# Editing an antibody interface against DNA polymerase III subunit alpha

A lone cysteine, set in a strand with several glutamates nearby, marks the binding site on this target, a sequence from bacterial DNA polymerase III subunit alpha. The binder is an antibody Fv. Nothing here is measured experimentally: all structures and binding effects are computational predictions.

Target sequence: MNNNLLRMVYFEQEDILHLTLSAEPEAGCVEISPHITAELNEQGELIGIEIMNARAFLRDVILETVQAKLLQLSRAPTA

Starting design: VH: QVQLVQSGAEVKKPGASVKVSCKAFGYTFTDYYIHWVRQAPGQGLEWVGWIDPEDGVTNYAQKFQGRVTMTRDTSISTAYMELSRLRSDDTAVYYCARALGARRSIGIWGQGTMVTVSS VL: DIQMTQSPSSVSASVGDRVTIACRASESISSHLNWYQQRPGKAPQLLIYAASNLASGVPSRFSGSGSGTDFTLTINSLQPEDFATYYCQQVSNLPYTFGGGTKLEIK

Here is the predicted structure of the unmutated complex.
Amino acid sequence: MNNNLLRMVYFEQEDILHLTLSAEPEAGCVEISPHITAELNEQGELIGIEIMNARAFLRDVILETVQAKLLQLSRAPTA
Amino acid sequence: QVQLVQSGAEVKKPGASVKVSCKAFGYTFTDYYIHWVRQAPGQGLEWVGWIDPEDGVTNYAQKFQGRVTMTRDTSISTAYMELSRLRSDDTAVYYCARALGARRSIGIWGQGTMVTVSS
Amino acid sequence: DIQMTQSPSSVSASVGDRVTIACRASESISSHLNWYQQRPGKAPQLLIYAASNLASGVPSRFSGSGSGTDFTLTINSLQPEDFATYYCQQVSNLPYTFGGGTKLEIK
Repeated sequence: MNNNLLRMVYFEQEDILHLTLSAEPEAGCVEISPHITAELNEQGELIGIEIMNARAFLRDVILETVQAKLLQLSRAPTA
Repeated sequence: QVQLVQSGAEVKKPGASVKVSCKAFGYTFTDYYIHWVRQAPGQGLEWVGWIDPEDGVTNYAQKFQGRVTMTRDTSISTAYMELSRLRSDDTAVYYCARALGARRSIGIWGQGTMVTVSS
Repeated sequence: DIQMTQSPSSVSASVGDRVTIACRASESISSHLNWYQQRPGKAPQLLIYAASNLASGVPSRFSGSGSGTDFTLTINSLQPEDFATYYCQQVSNLPYTFGGGTKLEIK
């Protein structure tokens, strides 16, 4: 899977973040968690992501990532 | 105010083609998918297809594949649906509609365009 | 194609009543279901998206529930303006099929 992001749009009124990974026709979608839908082409490959309740999702992911990295840095041996 | 305004009613003979226009107002045209949905008189709703106005990528219901073409002109914020080889059972009101940020959810509908196919 | 079956096809009810409308999918659609209201002579309007999310401007007497194959639209305390036909639509797999509709008549 290509990790390049073609487009990201935030829809403030619905609090939805949409990521376009490939400019291909969508054939179907799969709910991978209560607020996250994977958009798929005819071959079942990921071409987009729809995230509902995006502010809460991003806040939690960002906080968890930053806290984990801070812990790693505090444990890193100095040369 | 978000609004979709469609072209006027059409009367066609079997075998002809029709092209319905849908002009968008009040929002960034390329941010939202446009769906096309039809409704035969006294009947339910039938999804025809959608277009991403940003890049022109389309999906059509299999029933219409080969007869429908959806396009757009971003310079005038207008979407089009052309249906060819018309039959009497294509008689319907044709709606364009804008999705929400949830692309599969249709939020804002045009007023509809009646297409009548008769001999 | 995923078939959507609505029941009942029509219902008569009085102002103030509670009405439920059912929608069943021929295969699982997770929560990818929309509900629409169409008043006579008008274009449809979105009521509910993703099974249970109320669209902007829709009165709170409308609610949606369900996931998988069985879904319900509930209207609490019917108002005269709720006289309309209601449609469900699956948006899990192309083509995005609608149910056959439920006509709600106010006595």

The prefixes H: and L: mark the binder's heavy and light chains, and residues without a prefix belong to the target. Numbering runs sequentially along each chain and follows no antibody scheme. Each mutant is compared with the template, the best design so far.

## 1. L:V91T and L:S92L

These neighbouring CDR-L3 edits give a predicted loss, and the starting design remains the template. L:Ser92 makes a backbone-to-backbone hydrogen bond with Cys29, whereas leucine only rests against it. L:Thr91 gives up valine's faint contact with Cys29, and L:His32 loses its hydrogen bond to Thr37. Disturbed pairing along the target strand is a plausible cause.

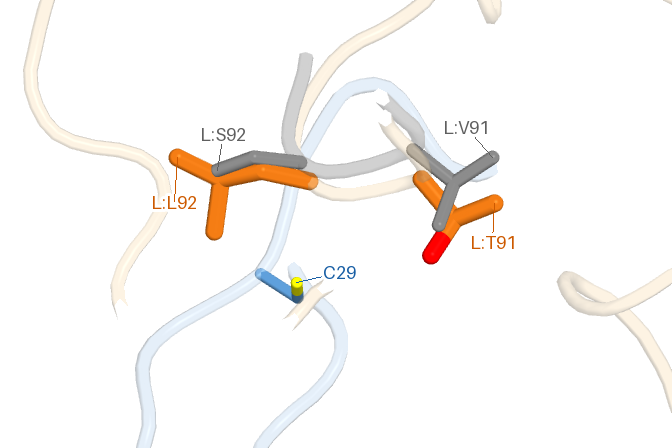
L:S92L and L:V91T beside Cys29, with old side chains in gray, new ones in orange and the target in blue. Only one of the repeated predictions is pictured each time, with dashes for its possible hydrogen bonds; the text follows the consensus of the predictions, so the two can differ.

## 2. H:D55N and L:H32F

A predicted gain follows from H:D55N in CDR-H2 with L:H32F in CDR-L1, and both enter the template. L:Phe32 keeps histidine's contacts with Cys29 and Glu31 and replaces the hydrogen bond to Thr37 with packing. H:Asn55, like aspartate, only grazes Ala23. Elsewhere, H:Arg103 gains a backbone hydrogen bond with Glu50, while L:Leu94 leaves Ala27. A nonpolar ring may suit this strand surface, although neither edit is isolated.

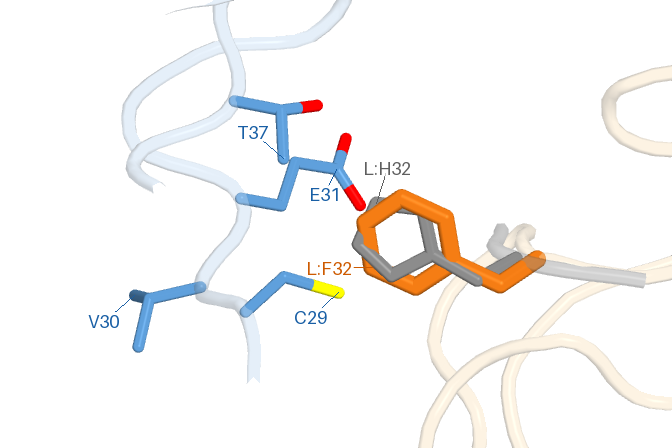
L:H32F with Cys29, Val30, Glu31 and Thr37.

## 3. H:N55E

H:N55E leaves predicted binding essentially unchanged and is not adopted. The longer, acidic side chain lies more fully against Ala23 and forms a salt bridge with Arg7, while L:Leu94 returns to Ala27. Because H:Asp52 already pairs with Arg7, another acid may add little.

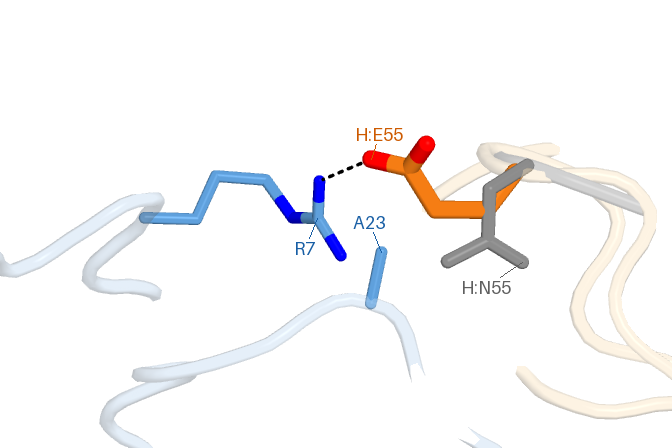
H:N55E with Arg7 and Ala23.

## 4. L:Y49H

The framework edit L:Y49H produces a predicted loss and is discarded. Tyrosine brushes Glu14 and Met52, but the smaller histidine reaches only Met52. New contacts appear elsewhere, including a salt bridge from H:Arg98 to Glu14, while the hydrogen bonds from H:Asn59 to Glu26 and from H:Arg103 to Glu50 disappear. The local contacts explain little, so a wider shift may be responsible.

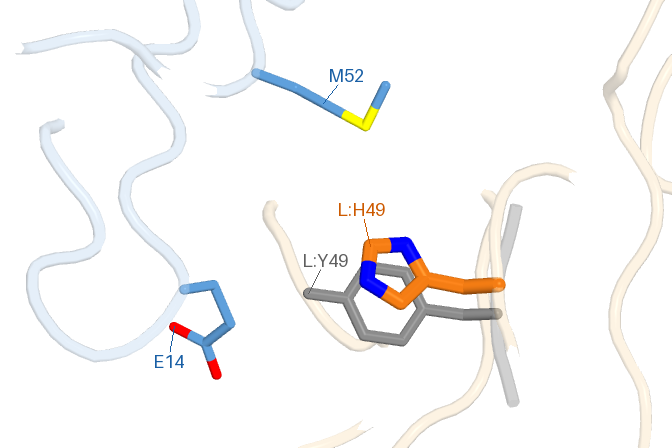
L:Y49H with Glu14 and Met52.

## 5. H:T30W and H:A102D

Combining H:T30W in CDR-H1 with H:A102D in CDR-H3 causes a large predicted loss, so the template stands. H:Ala102 sits lightly against Ile16 and Glu50, and aspartate there brings a negative charge close to that of Glu50. Tryptophan forfeits the backbone hydrogen bond between H:Thr30 and Arg7, and H:Trp50 and H:Asn59 lose their hold on Glu26. Charge repulsion probably contributes, though the bulky tryptophan may too.

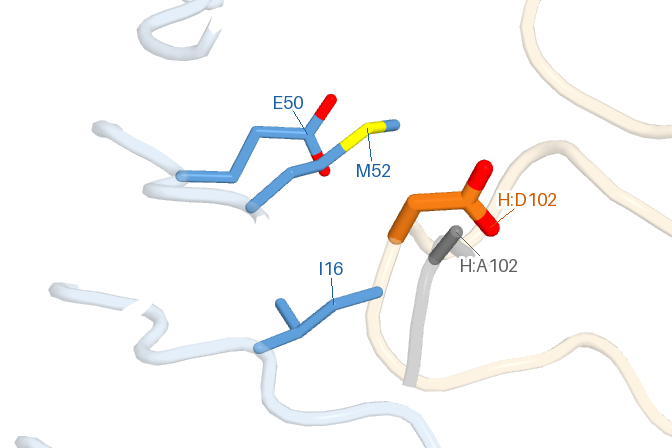
H:A102D with Ile16, Glu50 and Met52.

## 6. H:N55L and H:A102M

With H:N55L and H:A102M the prediction stays about level, and neither is kept. Both turn marginal contacts into fuller packing, leucine against Ala23 and methionine against Ile16, Glu50 and additionally Met52. There appears to be room for a larger uncharged residue at H:102, but filling it brings no evident benefit in this pair.

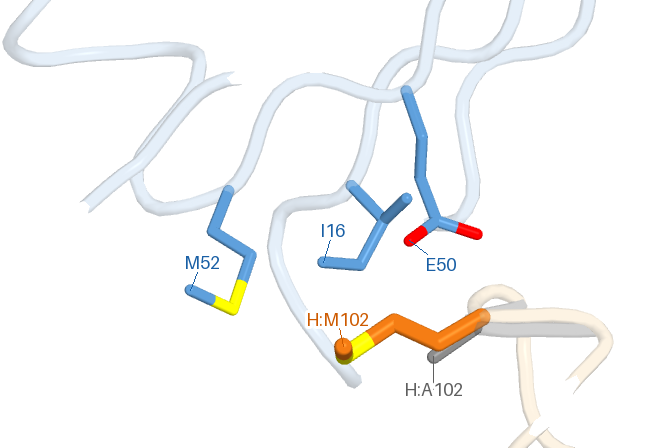
H:A102M with Ile16, Glu50 and Met52.

## 7. H:V57Y and H:R104W

The mutant carrying H:V57Y in CDR-H2 and H:R104W in CDR-H3 shows a large predicted loss and is dropped. In the template, H:Val57 rests on Pro25, while H:Arg104 lies against Cys29 and forms salt bridges with Glu26, Glu39 and Glu50. The mutant cannot be placed reliably on the target, so its contacts are unknown. Removing a positive charge from this acidic cluster is a likely cause, but the tyrosine cannot be excluded.

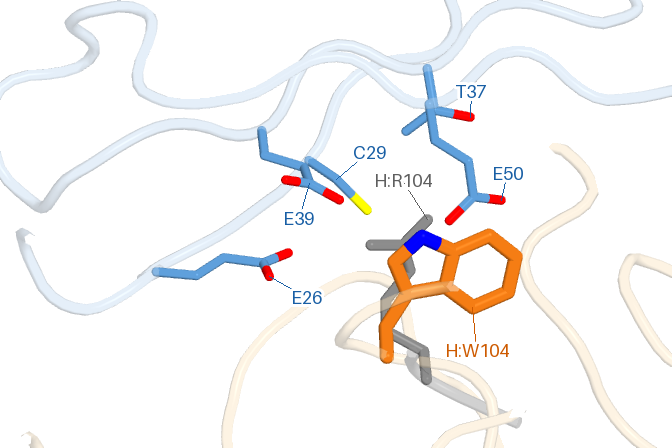
H:R104W with Glu26, Cys29, Thr37, Glu39 and Glu50.

## 8. H:Y32R and L:V91T

H:Y32R in CDR-H1 and L:V91T together yield a predicted gain, making this mutant the template. Arginine preserves tyrosine's packing against Phe11 and adds a salt bridge to Glu14, as its long stem and charged tip allow. L:Thr91, like valine, hardly reaches Cys29.

H:Arg98 also pairs with Glu14, H:Asp31 meets Val9 and H:Leu100 meets Ile16, while H:Arg103 leaves His18 and H:Asn59 loses its bond to Glu26. These contacts suggest that the arginine matters more, although it is not tested alone.

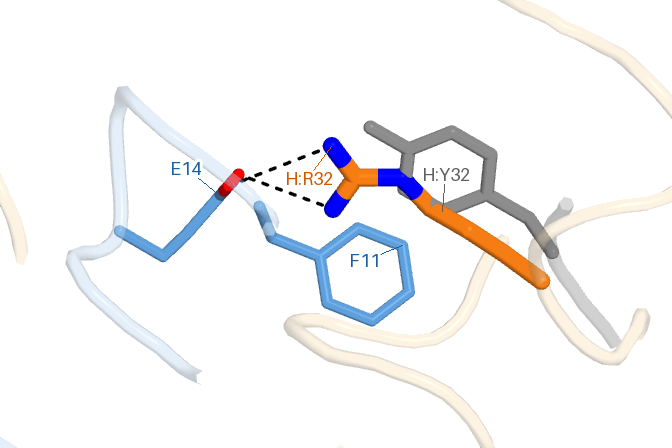
H:Y32R with Phe11 and Glu14.

## 9. L:Y96A

Trimming a CDR-L3 side chain with L:Y96A brings a predicted gain, and the edit is carried forward. Tyrosine only skims Glu26, and alanine has no lasting target contact. However, H:Asn59 regains its hydrogen bond to the Glu26 backbone and L:Ser92 forms its backbone bond with Cys29, while H:Leu100 leaves Ile16. Removing the ring may let the neighbouring loops settle against the target.

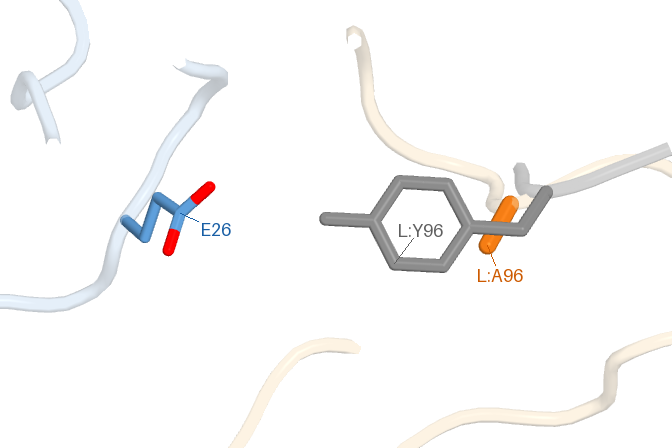
L:Y96A with Glu26.

## 10. H:R32M and L:N93L

A large predicted loss accompanies H:R32M with the CDR-L3 edit L:N93L, and both are rejected. Methionine still lies against Phe11 but cannot form the salt bridge to Glu14. H:Asp31 also parts from Val9, and H:Ala102 from Phe11 and His18. L:Leu93 keeps asparagine's slight contact with Ala27 and Gly28, so the missing charge seems the likelier cause.

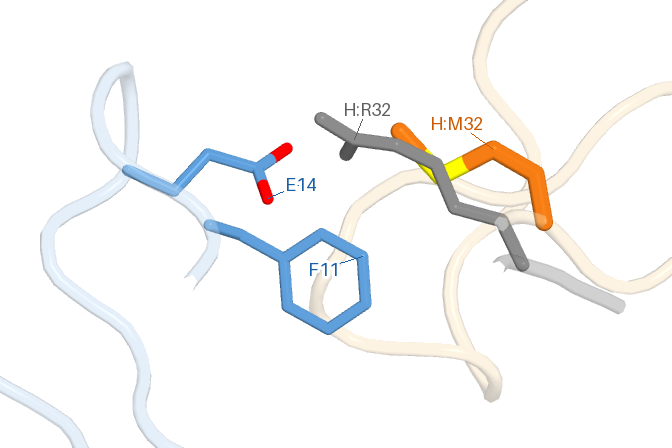
H:R32M with Phe11 and Glu14.

## 11. H:R32Y and L:F32H

Restoring two starting residues through H:R32Y and L:F32H results in a large predicted loss, and the template is retained. Tyrosine keeps Phe11 but gives up the Glu14 salt bridge. Where L:Phe32 covers Cys29, Val30, Glu31 and Thr37, histidine merely grazes Glu31. This agrees with mutants 2 and 8, without showing how the cost divides between the positions.

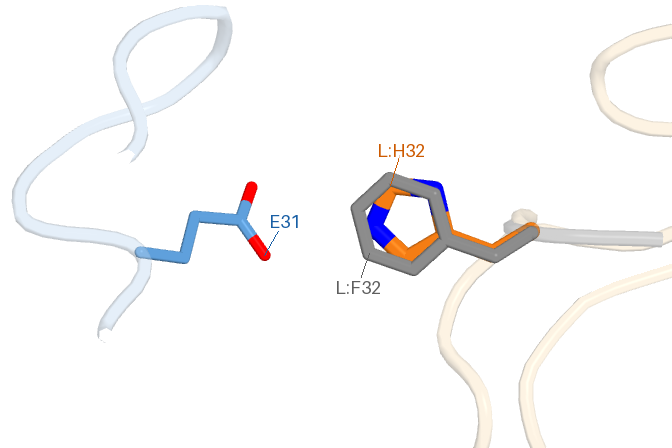
L:F32H with Glu31, the old binder superimposed on the new pose.

## 12. H:N59F

The CDR-H2 edit H:N59F is predicted to be roughly neutral and is not kept. Phenylalanine replaces the hydrogen bond to the Glu26 backbone with a glancing contact. That bond therefore seems dispensable, and is unlikely to explain the gain in mutant 9 by itself.

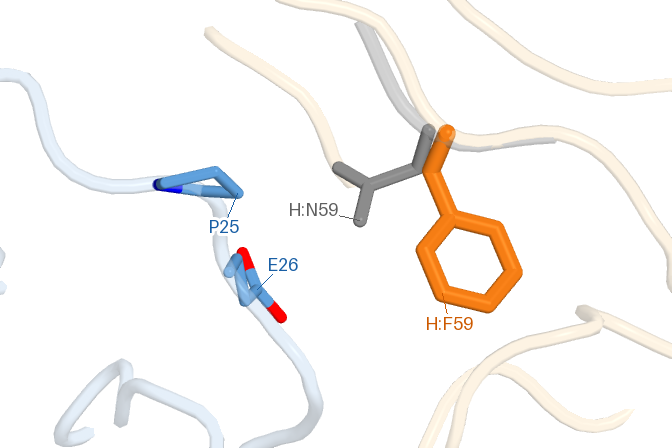
H:N59F with Pro25 and Glu26.

## 13. L:S30N

No appreciable predicted change comes from L:S30N in CDR-L1, so serine stays. Both small polar side chains sit against Glu31, and asparagine adds no new interaction.

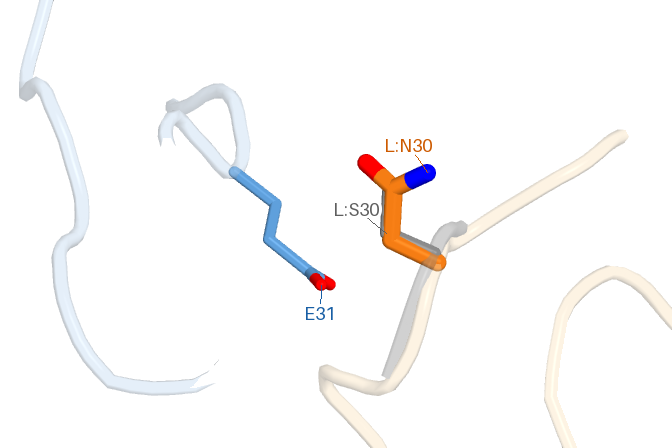
L:S30N with Glu31.

## 14. H:L100V and L:F32W

H:L100V in CDR-H3 and L:F32W together give neither a predicted gain nor a loss, and the template is unchanged. Valine contacts Glu14 as leucine does. Tryptophan gives up packing with Cys29, Val30 and Glu31, but stays against Thr37, hydrogen-bonds to it and reaches Met52. These contacts, with new ones such as H:Val57 against Glu24, may offset what is lost.

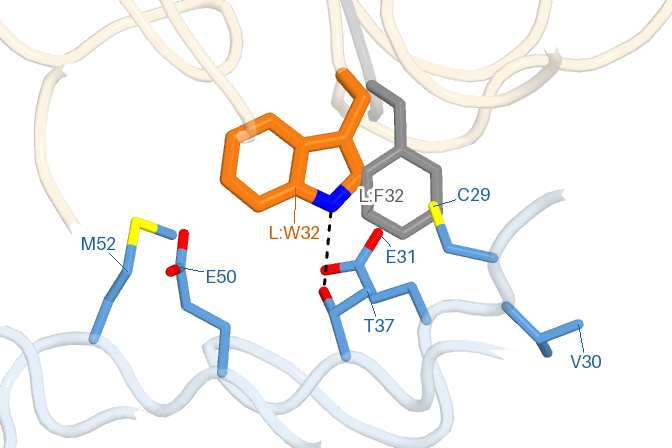
L:F32W with Cys29, Val30, Glu31, Thr37, Glu50 and Met52.

## 15. H:N59L and H:R104K

Pairing H:N59L with H:R104K leads to a predicted loss, and neither is adopted. Lysine keeps the Glu26 salt bridge and the Cys29 contact but no longer pairs with Glu39. Leucine loses the hydrogen bond to the Glu26 backbone. Since mutant 12 tolerates losing that bond, lysine is the likelier cause, perhaps because its compact amine spans the acids less well than arginine's broad guanidinium group.

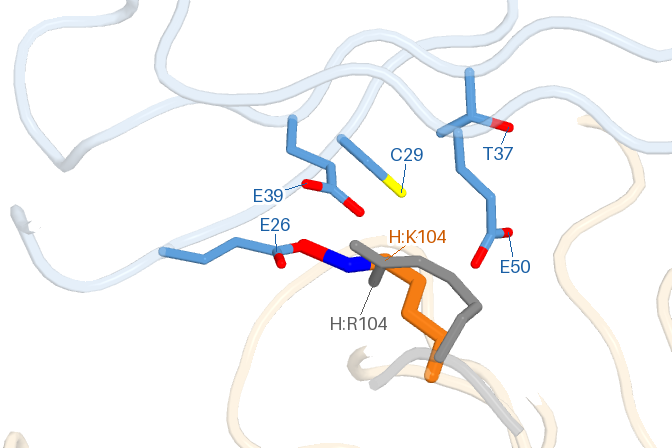
H:R104K with Glu26, Cys29, Thr37, Glu39 and Glu50.

## The resulting design and what the target favors

The best design is mutant 9, which carries H:Y32R, H:D55N, L:H32F, L:V91T and L:Y96A. It shows a large predicted gain over the start, and its interface is modelled with confidence.

Final design: VH: QVQLVQSGAEVKKPGASVKVSCKAFGYTFTDRYIHWVRQAPGQGLEWVGWIDPENGVTNYAQKFQGRVTMTRDTSISTAYMELSRLRSDDTAVYYCARALGARRSIGIWGQGTMVTVSS VL: DIQMTQSPSSVSASVGDRVTIACRASESISSFLNWYQQRPGKAPQLLIYAASNLASGVPSRFSGSGSGTDFTLTINSLQPEDFATYYCQQTSNLPATFGGGTKLEIK

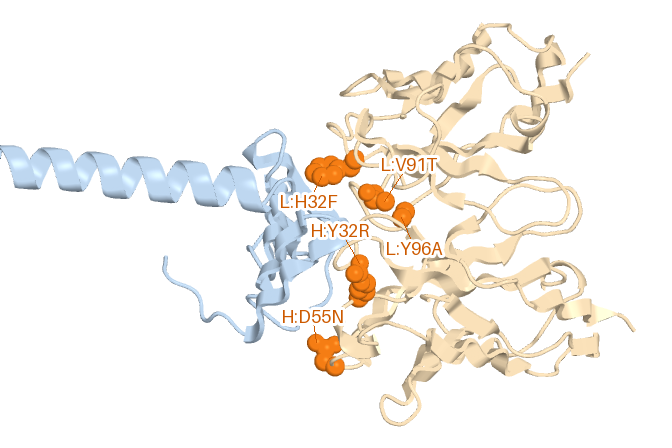
The whole final complex, with the target in pale blue, the binder in pale orange and side chains that differ from the start as orange spheres.

The predictions favor arginines facing the target's acids: H:Arg103 and H:Arg104 at Glu26 and Glu39, and H:Arg32 lying against Phe11 while pairing with Glu14. The charges are reversed at Arg7, which is met by H:Asp52 and H:Glu54. Around Cys29, they favor a largely nonpolar aromatic ring at L:32, backbone pairing from L:Ser92 and a small side chain at L:96. Beside Met52, tyrosine is preferred to histidine at L:49.

The substitutions tried for H:Asn55 and L:Ser30, and phenylalanine at H:59, make little predicted difference, even when they add contacts. The changes to avoid, inferred from paired edits, are an acid at H:102 beside Glu50, leucine at L:92, histidine at L:32 and replacement of the arginine at H:32 or H:104.